How does a small helical protein grip a site where oily side chains and exposed strand backbone lie among lysines and arginines? It has to cover the nonpolar surface without stranding polar groups away from water. That is the problem posed by this target, a LytTR family transcriptional regulator from Taibaiella lutea, possibly represented here by a single domain. All structures and binding effects below are computed rather than measured, and may be mistaken.

Target sequence: MSNDTTNKSFSRHLENNRELFIKTGVRYEKLDLTNLLFVQTEGKYIALHFKDGKRLLRVSLVNFLKESSHLNLIRIHKGFAINTDYINSYTSQEVTVLDNEIPIGRSYKGNWVNYLNKTNKKNLGR

Starting binder sequence: MVIYFGDKEMSPKEAEEVFEMMLEIAEREGNERNIERIMEAMNKMIEAERQGKKRLSFSEDLLSLQ

In silico complex, binder last:
């Protein structure tokens, strides 16, 4: 097989990076993720938690994160990914996203620590 | 809020448990159309509760999708 690169997908996001098309049956619907606070997995589907509502999608958390890599989502637990734009506070065991306490899973502590390191370097001006 | 399937009534929690059981069966059978219908119903229930509706009705046929 030749070295054919078959997917010349657009890697550029629109100026408004807060949107995602999702498949609902035979059509794709545009989903506005601007107010997305965190994502919670529930087996074969995930719950998108917004400031003003909740939406269930039939996708895995892993696949959703791949499709939404343009958003500031980090996975901090087996069952949760959070939007870092809405972090209010944290402890060694949990992150508060607005009014929602999201646990930090042992296996995902590295993702959280990496986020903190980037934020601390920025604050220190280095 | 009270959920109706025809004349049958359930709490939102009871309806959620029914939808989850139906979803498990539909997934096991690979029935994509039923999965889509069940997901749509679950999202309708979530939105209705957010809007403060006192009741939400579904077709009784929804219970027979298995």

The 66-residue minibinder lays its second helix across target residues Lys54 to Arg58, while its first helix meets target Lys44 and Tyr45. Each trial makes one mutation in the current lead, initially the starting design, and is judged against it.

## Trial 1: Glu36Arg

What does reversing a charge in helix 2 with Glu36Arg do?

Result: It is predicted to destabilize the complex. Binder Glu36 rests against target Gly25, whereas the variant cannot be placed reliably. Repulsion from this basic site is a plausible cause.

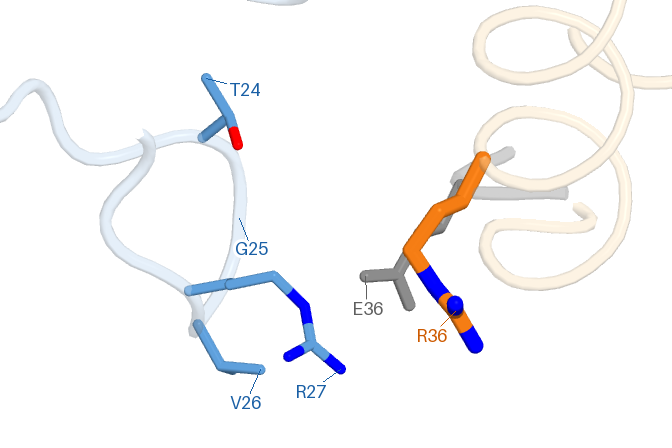
Glu36Arg, with the old side chain gray, the new one orange, and target Thr24, Gly25, Val26 and Arg27 blue. Dashes in these pictures mark polar contacts in a single prediction; the text counts only contacts that most of the models share.

## Trial 2: Asn43Gln

How does Asn43Gln, a longer amide in helix 2, fare?

Result: Affinity is expected to fall. Binder Asn43 touches target Arg55 and Leu56 and hydrogen-bonds to the Leu56 backbone. Glutamine keeps that bond and adds one to the target Lys54 backbone, but stops packing against Leu56, and binder Arg50 loses its bond to the target Asp52 backbone. The losses may outweigh the gain.

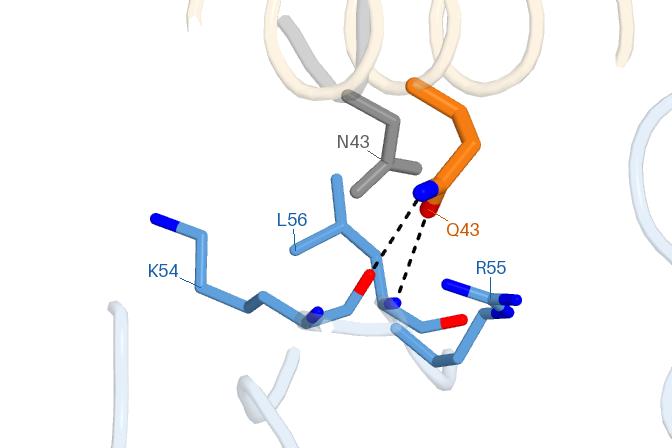
Asn43Gln with target Lys54, Arg55 and Leu56.

## Trial 3: Asn43Glu

What about an acid there, Asn43Glu?

Result: It is predicted to destabilize the complex greatly, and no dependable binding arrangement emerges. Unlike asparagine, a carboxylate cannot donate a hydrogen bond, which may matter beside the target Leu56 backbone.

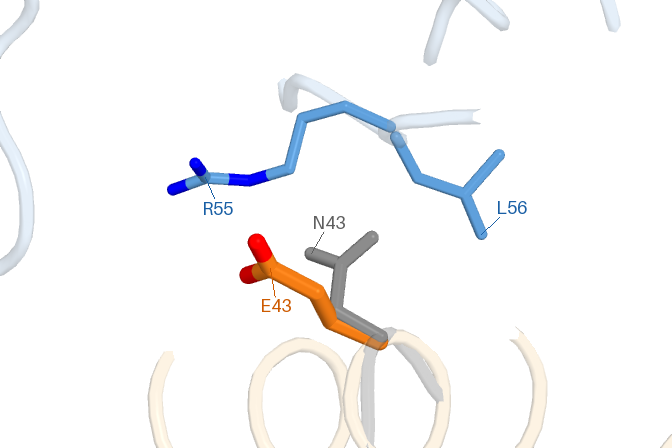
Asn43Glu overlaid on the earlier pose, with target Arg55 and Leu56.

## Trial 4: Glu32Tyr

What follows when Glu32Tyr puts a ring early in helix 2?

Result: The mutation is expected to reduce affinity. It removes the salt bridge from binder Glu32 to target Arg58, a likely cost, and the variant's placement is uncertain.

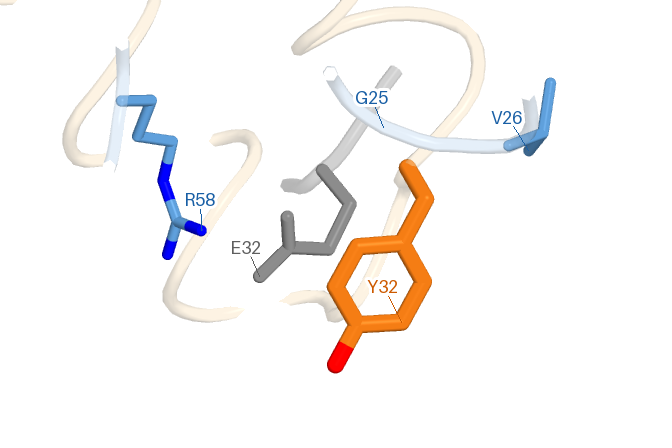
Glu32Tyr with target Gly25, Val26 and Arg58.

## Trial 5: Glu32His

How does the smaller ring of Glu32His do?

Result: The prediction is a less stable complex, with no well-defined pose. Histidine can hydrogen-bond, but offers no negative charge to target Arg58.

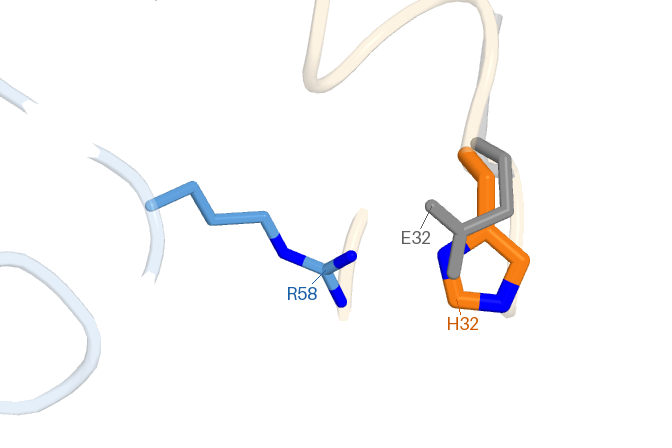
Glu32His overlaid on the earlier pose, with target Arg58.

## Trial 6: Ile35Met

What comes of Ile35Met, exchanging nonpolar residues in helix 2?

Result: It is predicted to stabilize the complex and becomes the current lead. Both residues lie against target Arg58, but the longer, unbranched methionine may follow the arginine's hydrocarbon stem more closely. The gain comes even though binder Arg50 loses its hydrogen bond to the target Asp52 backbone.

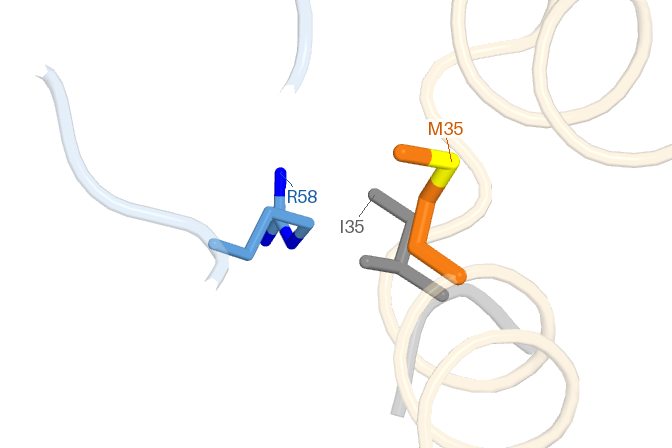
Ile35Met with target Arg58.

## Trial 7: Glu36Phe

What does an aromatic residue next door, Glu36Phe, bring?

Result: A large drop in affinity is expected. In the current lead, binder Glu36 forms a salt bridge with target Arg58. Phenylalanine instead touches target Thr24 and Gly25, apparently poor compensation for the charge pair.

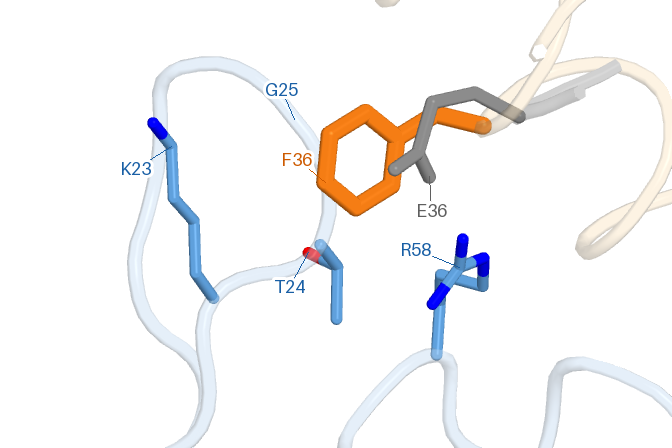
Glu36Phe with target Lys23, Thr24, Gly25 and Arg58.

## Trial 8: Lys44Glu

How does Lys44Glu, in the binder's second helix, affect the complex?

Result: It is predicted to destabilize it. Binder Lys44 has no consistent partner, while glutamate reaches target Thr24 and Gly25. Binder Glu40 and Asn43 also gain contacts, with target Lys23 and Thr24 respectively. However, binder Glu47 now approaches target Glu29, and their repulsion may contribute to the loss.

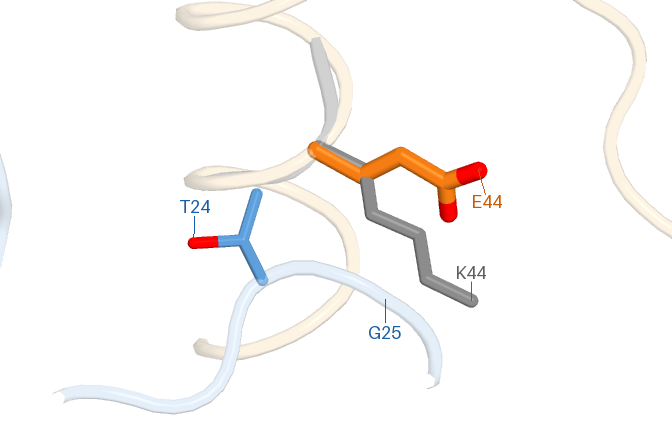
Lys44Glu with target Thr24 and Gly25, the old binder overlaid on the new pose.

## Trial 9: Asn43Ile

What happens when Asn43Ile replaces the amide with a branched hydrocarbon?

Result: It is expected to reduce affinity sharply, and the variant has no reliable placement. Isoleucine's side chain cannot hydrogen-bond to the target Leu56 backbone, which probably explains the loss.

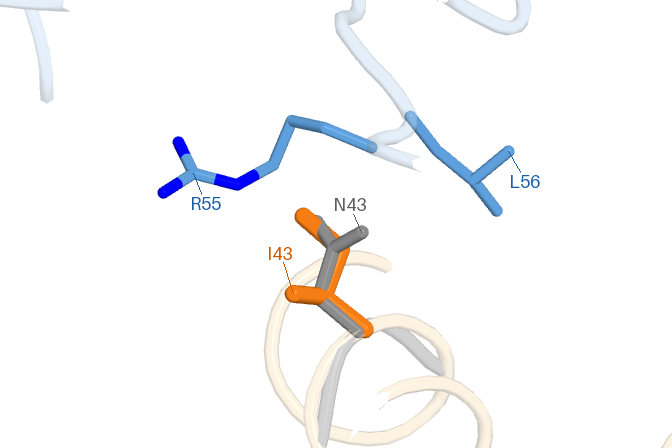
Asn43Ile overlaid on the earlier pose, with target Arg55 and Leu56.

## Trial 10: Met39Phe

How does Met39Phe fare in the middle of helix 2?

Result: The complex is predicted to be far less stable. Binder Met39 nestles among target Tyr45, Leu56, Leu57 and Arg58. Phenylalanine keeps the others but misses Leu57, suggesting that a rigid ring cannot settle where the flexible chain does.

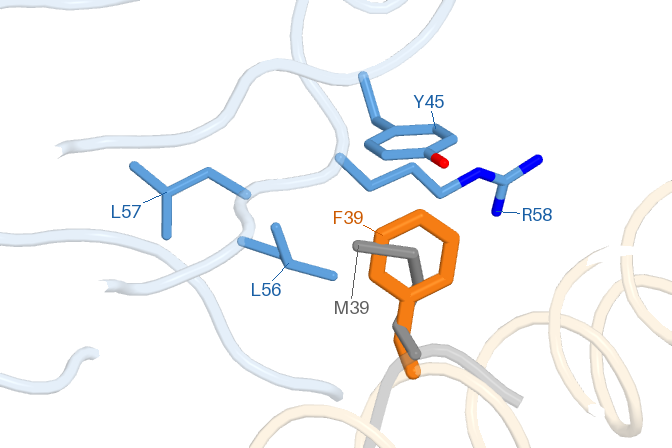
Met39Phe with target Tyr45, Leu56, Leu57 and Arg58.

## Trial 11: Glu32Gln

What does Glu32Gln, turning an acid into its amide, do?

Result: It is expected to reduce affinity greatly, leaving the pose uncertain. Glutamine nearly matches glutamate in shape, so the charge pairing with target Arg58 seems to be what counts.

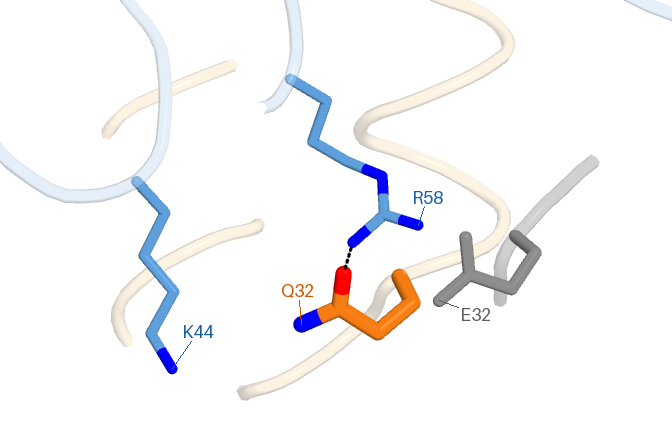
Glu32Gln with target Lys44 and Arg58.

## Trial 12: Met35Tyr

What if Met35Tyr makes the recently added methionine aromatic?

Result: This is predicted to destabilize the complex. Tyrosine lies against target Arg58 as methionine does, so the contacts do not explain the difference.

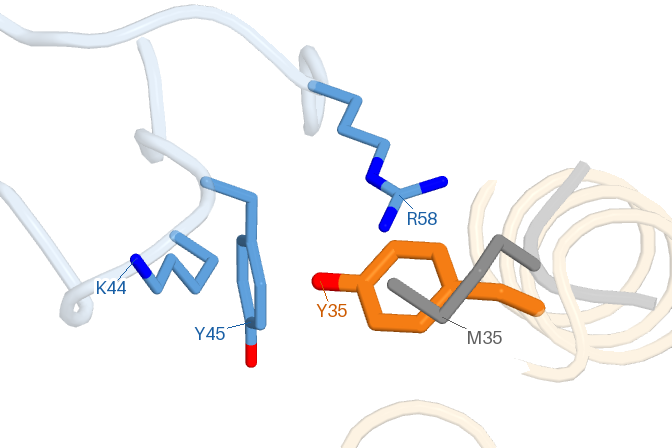
Met35Tyr with target Lys44, Tyr45 and Arg58.

## Trial 13: Asn43Tyr

How does Asn43Tyr, with its hydroxyl-bearing ring, compare?

Result: Much weaker binding is expected, and no trustworthy pose appears. Tyrosine's hydroxyl probably sits too far out to reproduce asparagine's bond to the target Leu56 backbone.

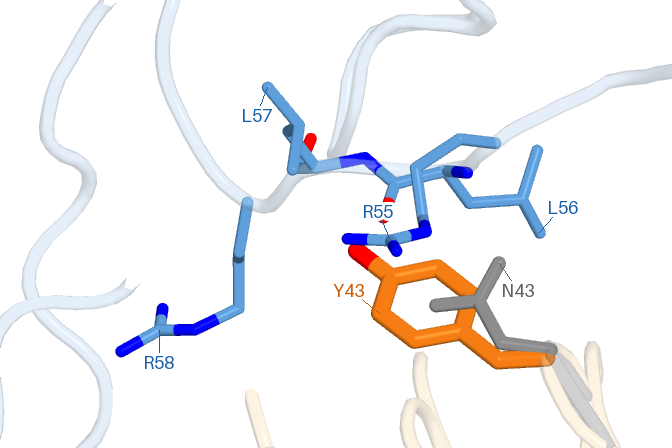
Asn43Tyr overlaid on the earlier pose, with target Arg55 through Arg58.

## Trial 14: Arg50Glu

What does the charge reversal Arg50Glu do late in helix 2?

Result: It is expected to enhance affinity and joins Ile35Met in the current lead. Binder Arg50 leans on target Asp52. Glutamate instead touches target Gly53, hydrogen-bonds to the Lys54 backbone and forms a salt bridge with Arg55, which likely suits this basic strand better. The binder also shifts, bringing its Glu40 against target Lys23 and its Glu47 near target Glu29, so that meeting of acids appears tolerable here.

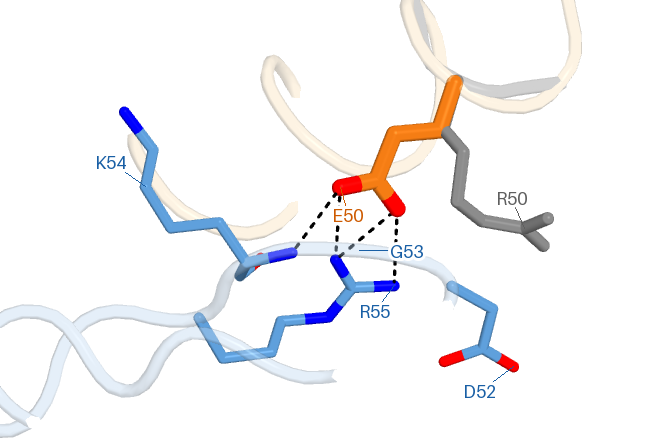
Arg50Glu with target Asp52 through Arg55, the old binder overlaid on the new pose.

## Trial 15: Glu20Asp

What comes of shortening an acid in helix 1 with Glu20Asp?

Result: Predicted affinity falls. Both acids hydrogen-bond to target Tyr45, but only glutamate also packs against it, so its extra methylene seems useful.

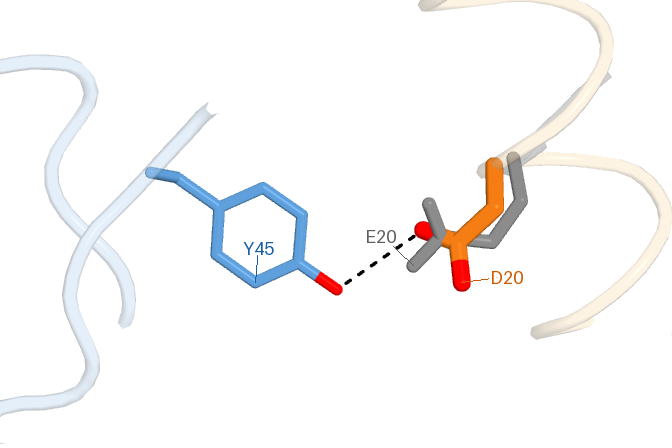
Glu20Asp with target Tyr45.

## Trial 16: Glu27Pro

How does Glu27Pro, further along helix 1, fare?

Result: It is predicted to destabilize the complex. Binder Glu27 touches target Lys44, while proline has no lasting contact. The pose shifts, separating binder Glu24 from target Lys44 and binder Glu40 from target Lys23, though also parting binder Glu47 from target Glu29. Proline lacks a backbone NH and may distort the helix.

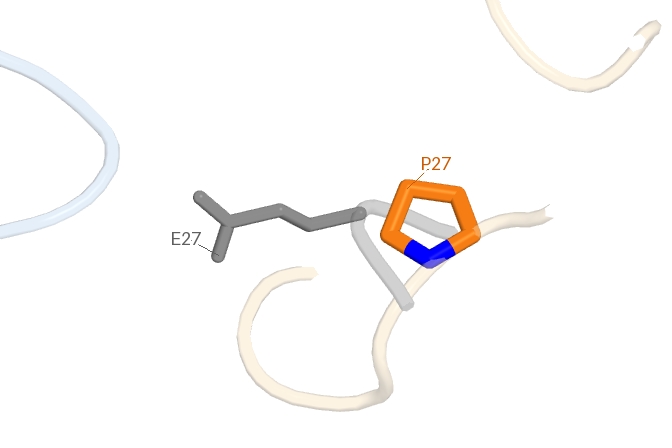
Glu27Pro, the old binder overlaid on the new pose, with no target residue near enough to draw.

## Trial 17: Glu36Arg

What does Glu36Arg do now that the binder carries Met35 and Glu50?

Result: It is expected to reduce affinity severely, and the variant cannot be positioned with confidence. Binder Glu36 has no steady partner in this lead, so no lost contact explains it. Longer-range repulsion from the basic site is possible.

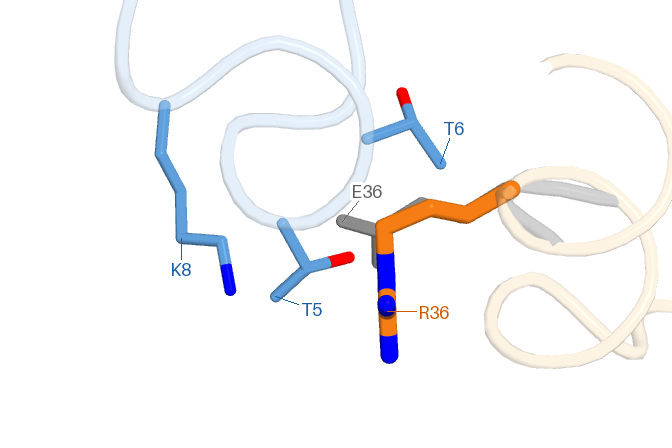
Glu36Arg overlaid on the earlier pose, with target Thr5, Thr6 and Lys8.

## Trial 18: Glu40Ser

What happens when Glu40Ser puts a small polar residue in helix 2?

Result: It is predicted to stabilize the complex and is carried forward. Serine keeps glutamate's contact with target Lys23 and adds hydrogen bonds to the target Gly25 backbone, through both its hydroxyl and its own backbone. Its small size may let the helix approach this loop more closely.

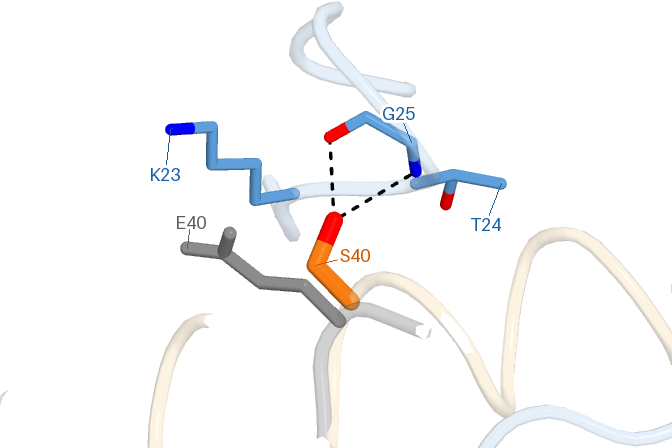
Glu40Ser with target Lys23, Thr24 and Gly25.

## Trial 19: Glu50Lys

What does Glu50Lys, placing lysine late in helix 2, do?

Result: A far less stable complex is predicted, with no dependable pose. The salt bridge to target Arg55 is no longer possible, and lysine probably repels that arginine.

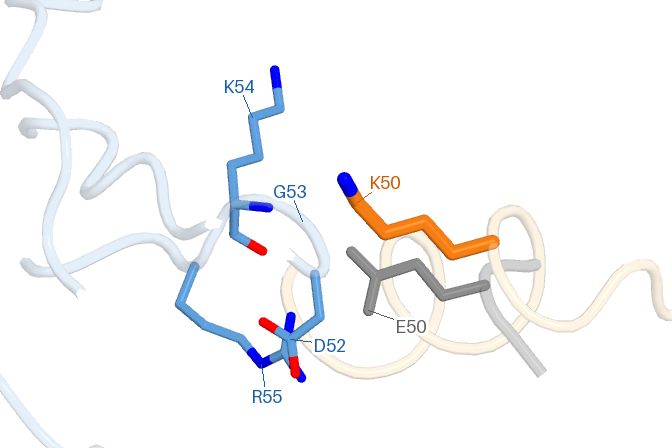
Glu50Lys with target Asp52 through Arg55.

## What does this target want from a binder?

The best design combines Ile35Met, Glu40Ser and Arg50Glu. It is predicted to bind far better than the starting design, through a confidently modelled interface.

Final binder sequence: MVIYFGDKEMSPKEAEEVFEMMLEIAEREGNERNMERIMSAMNKMIEAEEQGKKRLSFSEDLLSLQ

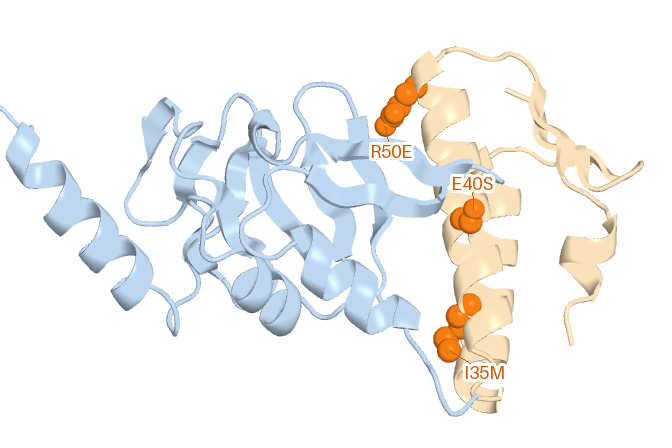
The final complex, with the target pale blue, the binder pale orange and the side chains changed from the start as orange spheres.

The predictions favor a helix with a nonpolar center and acids at either end. Binder Met39, Met42 and Ile46 cover the patch around target Leu56, while binder Met35 lies against target Arg58. Flexible methionine is preferred to the aromatic residues tried at positions 35 and 39. On the flanks, binder Glu32 pairs with target Arg58 and binder Glu50 with target Arg55. Binder Glu47 also pairs with target Arg27 in the final model, although no trial mutates it.

Short polar side chains are favored against the target's backbone: binder Ser40 at target Gly25, and binder Asn43 at target Leu56, where even glutamine is predicted to do worse. Helix 1 adds support, with Glu20 and Leu23 on target Tyr45 and Glu27 paired with target Lys44.

The predictions argue against removing the binder's negative charge at position 32, placing arginine or phenylalanine at 36, or putting a positive charge at 50. They also disfavor a shorter acid at 20 and proline at 27. Acids seem to help according to where they sit, since Lys44Glu is expected to reduce affinity even against so basic a site.